Interviewer: What chemical problem does this site on DivK, a bacterial response regulator, pose?

Designer: It mixes oily side chains with charged and polar groups, across helices and loops. A binder has to cover the oily parts while compensating any polar group it takes out of water. All structures and outcomes here are computer predictions, with no binding measurements behind them.

Interviewer: The target sequence is: MSKTRVLIVEDEPNIVESLSFILQRADFDIDTALDGAEALWRLHRQSYSALILDLMLPGISGFDVLRSIRSDKVLENLPVIVLTAKGQAADRKAAEATGATAFVTKPFSNEDVVERVRKLTGG

The starting minibinder, 64 residues long, is: QRLSAEERFKRLFRRLKRLAERNPDNASIRFVFNFFRQSASSPDPDFDALVDFLERILRRFERQ

Backbone model:
Amino acid sequence: MSKTRVLIVEDEPNIVESLSFILQRADFDIDTALDGAEALWRLHRQSYSALILDLMLPGISGFDVLRSIRSDKVLENLPVIVLTAKGQAADRKAAEATGATAFVTKPFSNEDVVERVRKLTGG
Amino acid sequence: QRLSAEERFKRLFRRLKRLAERNPDNASIRFVFNFFRQSASSPDPDFDALVDFLERILRRFERQ
Repeated sequence: MSKTRVLIVEDEPNIVESLSFILQRADFDIDTALDGAEALWRLHRQSYSALILDLMLPGISGFDVLRSIRSDKVLENLPVIVLTAKGQAADRKAAEATGATAFVTKPFSNEDVVERVRKLTGG
Repeated sequence: QRLSAEERFKRLFRRLKRLAERNPDNASIRFVFNFFRQSASSPDPDFDALVDFLERILRRFERQ
């Protein structure tokens, strides 16, 4: 029917465009949200097979987005890949406790990102 | 004198490399440098698409 759809939640345009570039070429459909409120709005309007989430968002934090997802019966099993900065061990532990599925440290391996998304979306 | 897409990419990438060297603490520039370095090293790079993308990125940094 259609390509697997992934939502990217990230406010830095270079990161968003880079992720879109590699994932679209890996045959995924990509939507983007620049903040947590837009992310939640999109998640309630359509289905996604996975979410890539930067915790460091303006407004509603990435932790609040993740917590909202895990408390929603429709979204609770959505795979969530958290983007972290190097040296953010405390944020990683907190995201694990909140229900993150996987982690990618920035700057990332392009191939690693594609492989993680592929595995989590049912390759 | 017509440059291949790969040669055009290499010229743009040298500009990006110099930008990164001049701005060693800029996380955005370091991210972009690492991204294009990896993209060019993949088994079958789409250099035409990479040139278009890298030109946009460099223009963005020049507009600051």

Does the binder replacement Arg30Ile strengthen or weaken the complex?

Designer: It is predicted to strengthen it, and is carried forward. Neither side chain at this position in the binder's second helix touches the target steadily. Binder Phe35 gains a backbone hydrogen bond to target Asn110, but the contacts offer no direct explanation.

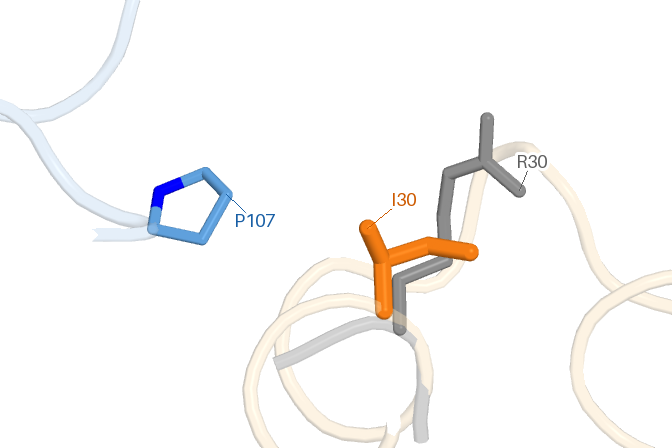
Arg30Ile near target Pro107, with the old side chain gray, the new one orange and target residues blue. These views use one predicted model apiece and draw its polar contacts as dashes; the text follows the consensus of the predictions, so the two can differ.

Interviewer: What would you anticipate from adding Ser39Glu + Leu50Phe?

Designer: An improvement in predicted binding, so both stay. On the third helix, Phe50 keeps leucine's contact with target Phe21 and also reaches target Arg25. Binder position 39 loses its hydrogen bond to target Asn110, and binder Ala49 draws away from Phe21. This candidate alone cannot tell us which replacement helps.

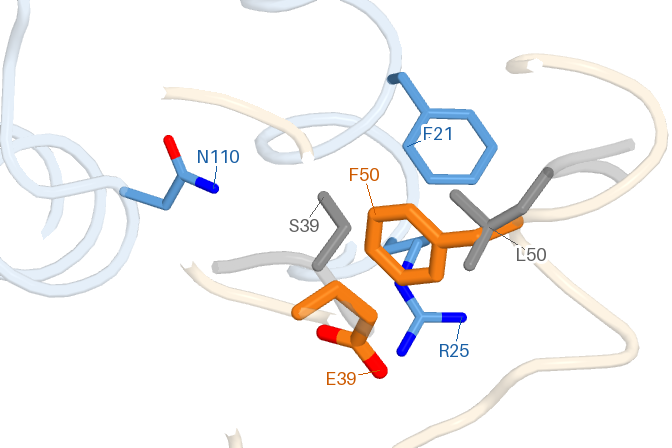
Ser39Glu + Leu50Phe with target Phe21, Arg25 and Asn110.

Interviewer: Does Ser28Arg + Phe53Lys hold the target more firmly than the best design so far?

Designer: No, far less firmly in the prediction, and the pair is dropped. Binder Ser28 hydrogen-bonds to target Glu12 and Asn14, while binder Phe53 rests against target Glu17, Ser18 and Phe21. The candidate has no reliable placement. Crowding at 28 or lost aromatic packing at 53 could be responsible.

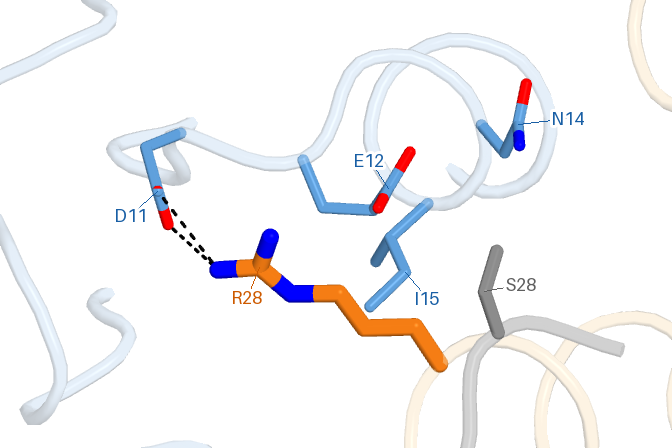
Ser28Arg with target Asp11, Glu12, Asn14 and Ile15.

Interviewer: True or false: Phe31Gln makes a weaker binder.

Designer: True, it is predicted to be much weaker. From the second helix, Phe31 lies against target Ile15, Ser18, Pro107 and Phe108. With glutamine, the arrangement of the complex becomes uncertain. That largely nonpolar patch probably suits a ring better than an amide, and Phe31 stays.

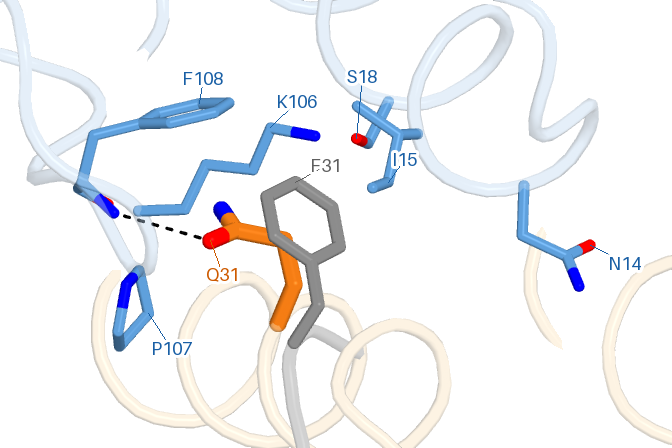
Phe31Gln with target Ile15, Ser18, Pro107 and Phe108.

Interviewer: My budget covers only candidates that improve binding. Does Phe35Trp + Gln38Lys + Asp46Glu qualify?

Designer: It doesn't; predicted binding falls sharply. Binder Phe35 touches target Ser18, Ile22 and Asn110, binder Gln38 hydrogen-bonds to the target backbone at Phe108 and Asn110, and Asp46, in a binder loop, pairs with target Arg25. No dependable complex emerges after the change, so I cannot separate the bulkier ring, the new positive charge and the longer acid.

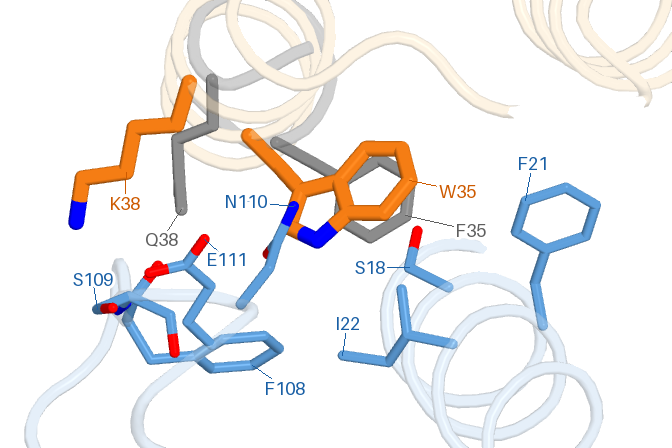
Phe35Trp + Gln38Lys laid onto the earlier design's pose, with target Ser18, Ile22, Phe108 and Asn110.

Interviewer: Does Phe31Glu strengthen or weaken the complex?

Designer: It greatly weakens the modelled complex. Glu31 still touches target Ile15, Pro107 and Phe108 and adds a hydrogen bond to the Phe108 backbone, but loses Ser18. Among other shifts, target Arg25 switches its salt bridge from binder Asp46 to Glu39. The new bond probably cannot repay the cost of putting an acid in oily surroundings.

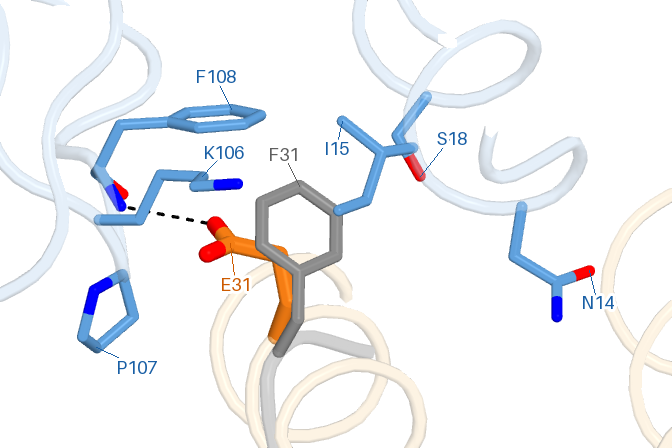
Phe31Glu with target Ile15, Ser18, Pro107 and Phe108.

Interviewer: What would you expect from Gln38Val + Ala49Ile?

Designer: A large decline in computed binding, with no trustworthy placement. Valine's side chain cannot make Gln38's hydrogen bonds to the target backbone. Binder Ala49 only grazes target Phe21 and Arg25, and isoleucine might not fit there. Either replacement could be the cause, and neither is kept.

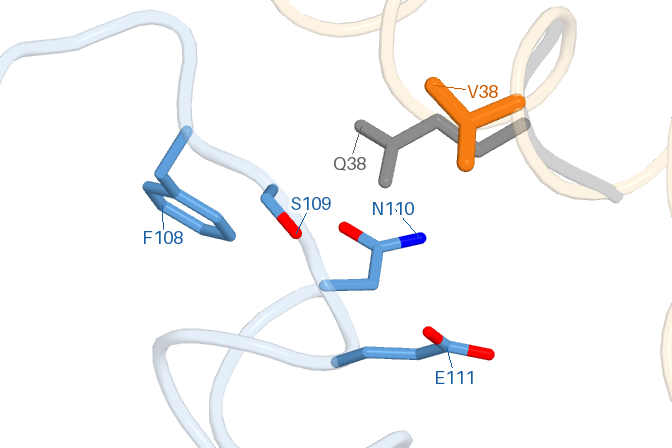
Gln38Val laid onto the earlier design's pose, with target Phe108, Ser109, Asn110 and Glu111.

Interviewer: Does Phe50Leu leave the target more firmly bound?

Designer: Yes, more firmly in the prediction, making this the best design so far. The restored leucine touches target Phe21 but not Arg25. Binder Glu39 takes over from Asp46 in pairing with that arginine and hydrogen-bonds to target Asn110, while binder Phe35 gains contact with Phe21. The smaller side chain may leave room for this arrangement. Only Ser39Glu now separates this design from the Arg30Ile candidate, which suggests that the glutamate is useful.

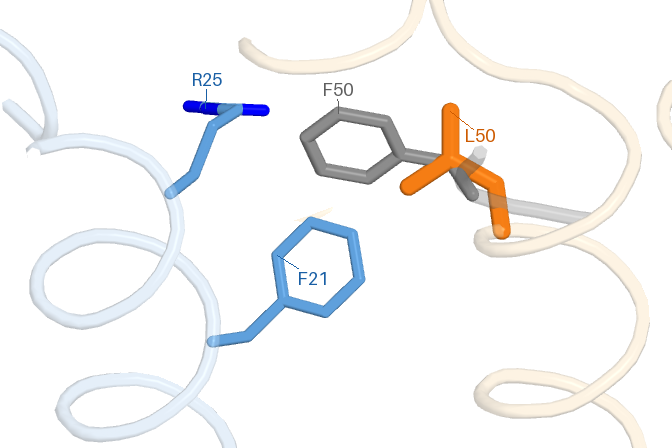
Phe50Leu with target Phe21 and Arg25.

Interviewer: True or false: Phe31Tyr + Leu50Phe weakens binding.

Designer: True, and the predicted loss is large. Tyr31 hydrogen-bonds to target Ser18 but loses Pro107. Binder Phe50 touches target Phe21, as leucine does, while binder Phe35 loses that contact. Leu50Phe undoes the previous gain, so tyrosine cannot take all the blame, though its hydroxyl may displace the ring.

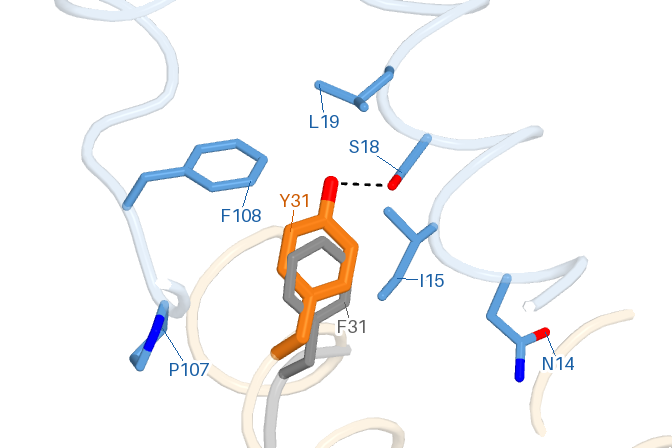
Phe31Tyr with target Ile15, Ser18, Pro107 and Phe108.

Interviewer: Does Gln38Glu qualify for my budget?

Designer: It doesn't; predicted binding goes down. Glu38 still rests against target Ser109 and Asn110, but its hydrogen bonds go to the backbone of Asn110 and Glu111, leaving Phe108. Glutamine's amide both donates and accepts hydrogen bonds, whereas a carboxylate only accepts. This stretch of target backbone seems to need both.

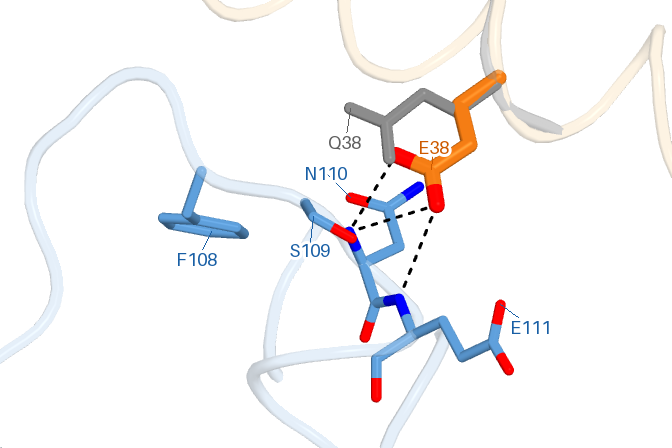
Gln38Glu with target Phe108, Ser109, Asn110 and Glu111.

Interviewer: Does Gln38Ser strengthen or weaken the complex?

Designer: It is predicted to weaken it severely, so Gln38 stays. Ser38 only brushes target Asn110, both bonds to the target backbone disappear, and binder Arg60 loses contact with target Pro13. Serine is polar but apparently too short to span the gap.

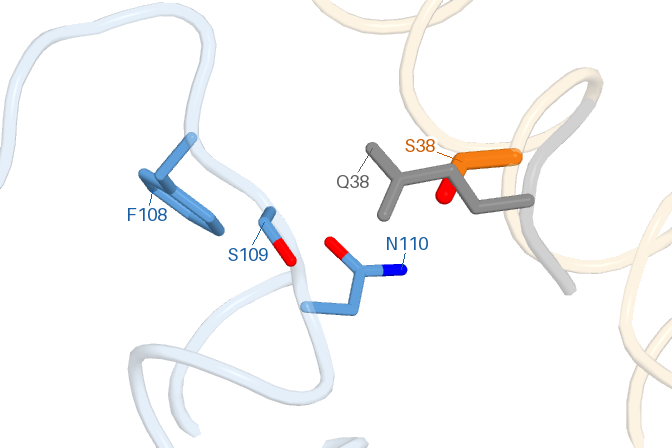
Gln38Ser with target Phe108, Ser109 and Asn110.

Interviewer: What outcome would you anticipate for Arg15Glu + Ser28Thr + Asn34Ile?

Designer: An improvement in modelled binding, and all three are carried forward. Thr28 packs against target Glu12 and Asn14, where serine makes hydrogen bonds. Ile34 touches target Pro107 just as asparagine does, but its hydrocarbon may suit the proline ring better. Position 15, on the binder's first helix, has no lasting target contact either way. No single replacement can be credited.

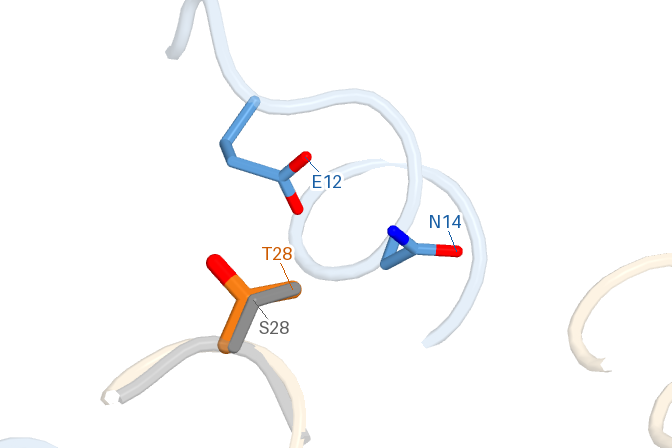
Ser28Thr with target Glu12 and Asn14.

Interviewer: On this new background, does Gln38Glu hold the target more firmly?

Designer: No, far less firmly, according to the prediction. Glu38 hydrogen-bonds to target Ser109 and the backbone of Asn110 and Glu111, but again loses the bond to Phe108. It also sits close to Glu111's negative charge, so repulsion may add to the penalty.

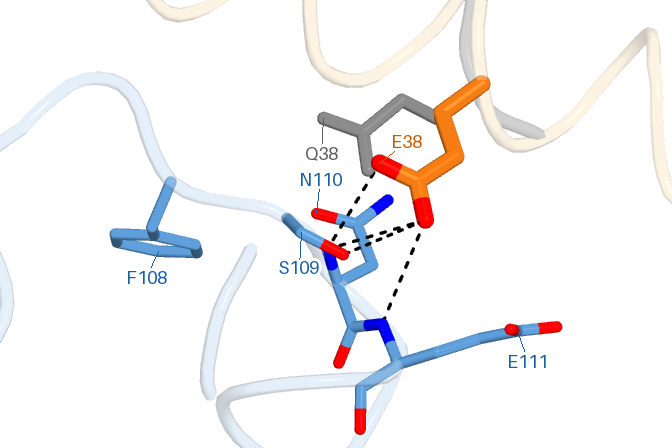
Gln38Glu beside target Phe108, Ser109, Asn110 and Glu111.

Interviewer: True or false: Val32Ser makes a weaker binder.

Designer: True, it is expected to be much weaker. On the second helix, valine's packing against target Asn14 becomes a hydrogen bond. Binder Glu39 gains contact with target Phe21, but binder Phe35 loses its backbone bond to target Asn110, and binder Gln38 its packing against target Ser109. Valine's bulk may help seat the whole helix, even opposite a polar residue.

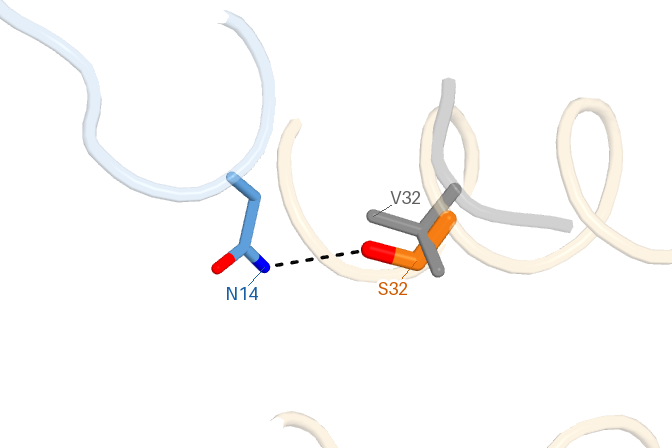
Val32Ser with target Asn14.

Interviewer: Does Phe31Gln + Glu39Ser + Phe61Met earn a place in the budget?

Designer: It doesn't; computed binding drops steeply. Gln31 bonds to the backbone of target Phe108 but gives up Ile15 and Ser18. Ser39 keeps the hydrogen bond to target Asn110 without the salt bridge to Arg25, and binder position 61 hardly reaches target Asn14 either way. Binder Gln38 also loses its Phe108 bond. Phe31Gln is damaging alone in an earlier candidate, so it may be enough to explain this.

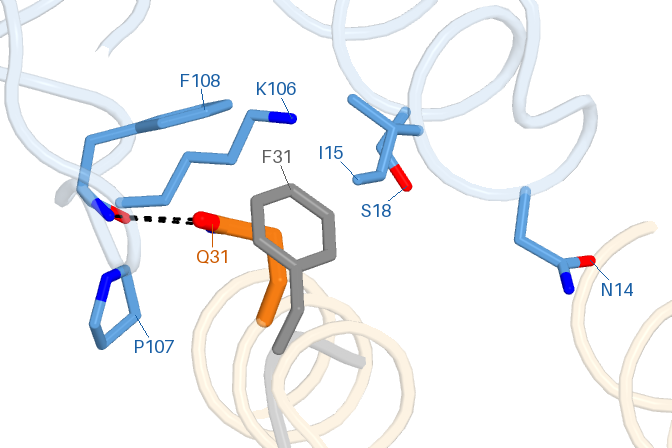
Phe31Gln beside target Ile15, Ser18, Pro107 and Phe108.

Interviewer: Does Phe31Gln + Gln38Glu + Pro45Ala strengthen or weaken the complex?

Designer: It weakens the predicted complex greatly. Gln31 loses target Ser18 and bonds to the Phe108 backbone, while Glu38 keeps only the Asn110 backbone bond of glutamine's pair. Binder loop position 45 makes no steady contact before or after, and binder Thr28 and Val32 lose their packing against target Asn14. The replacements at 31 and 38 are each unfavorable alone, so both plausibly contribute.

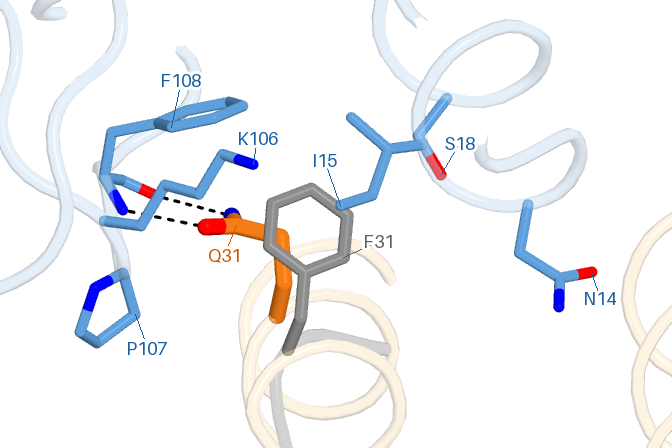
Phe31Gln with target Asn14, Ile15, Ser18, Pro107 and Phe108.

Interviewer: Which design is best overall?

Designer: The one carrying Arg15Glu + Ser28Thr + Arg30Ile + Asn34Ile + Ser39Glu. It is predicted to bind far better than the starting design, with a confidently modelled interface.

Its sequence is: QRLSAEERFKRLFRELKRLAERNPDNATIIFVFIFFRQEASSPDPDFDALVDFLERILRRFERQ

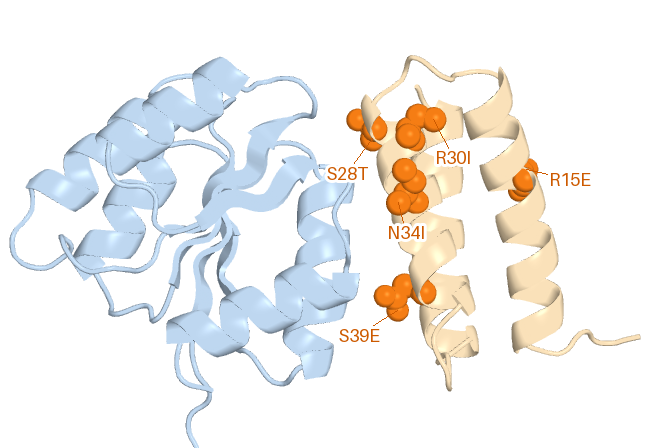
The final complex, with the target pale blue, the binder pale orange and side chains that differ from the start as orange spheres.

Interviewer: What does this target want from a binder?

Designer: The predictions favor an aromatic core: binder Phe31 against target Ile15, Pro107 and Phe108, and binder Phe35 and Phe53 around target Ser18 and Phe21, although those two rings are never replaced alone. Beside them, binder position 50 does better with leucine than phenylalanine. At binder position 38 they favor glutamine, whose reach and amide suit the target backbone at Phe108 and Asn110.

Around that core, they favor binder Val32 against target Asn14 and binder Glu39 opposite target Arg25. Binder Thr28 and Ile34 are supported only as a group with Glu15, and Ile30 helps without a steady contact. Binder Arg56 and Arg60 pair with target Glu17, though their contribution is untested. The changes to avoid, by these predictions, are a polar or charged side chain at binder position 31, serine at 32, and an acid or a short side chain at 38. A new hydrogen bond does not reliably make up for lost packing.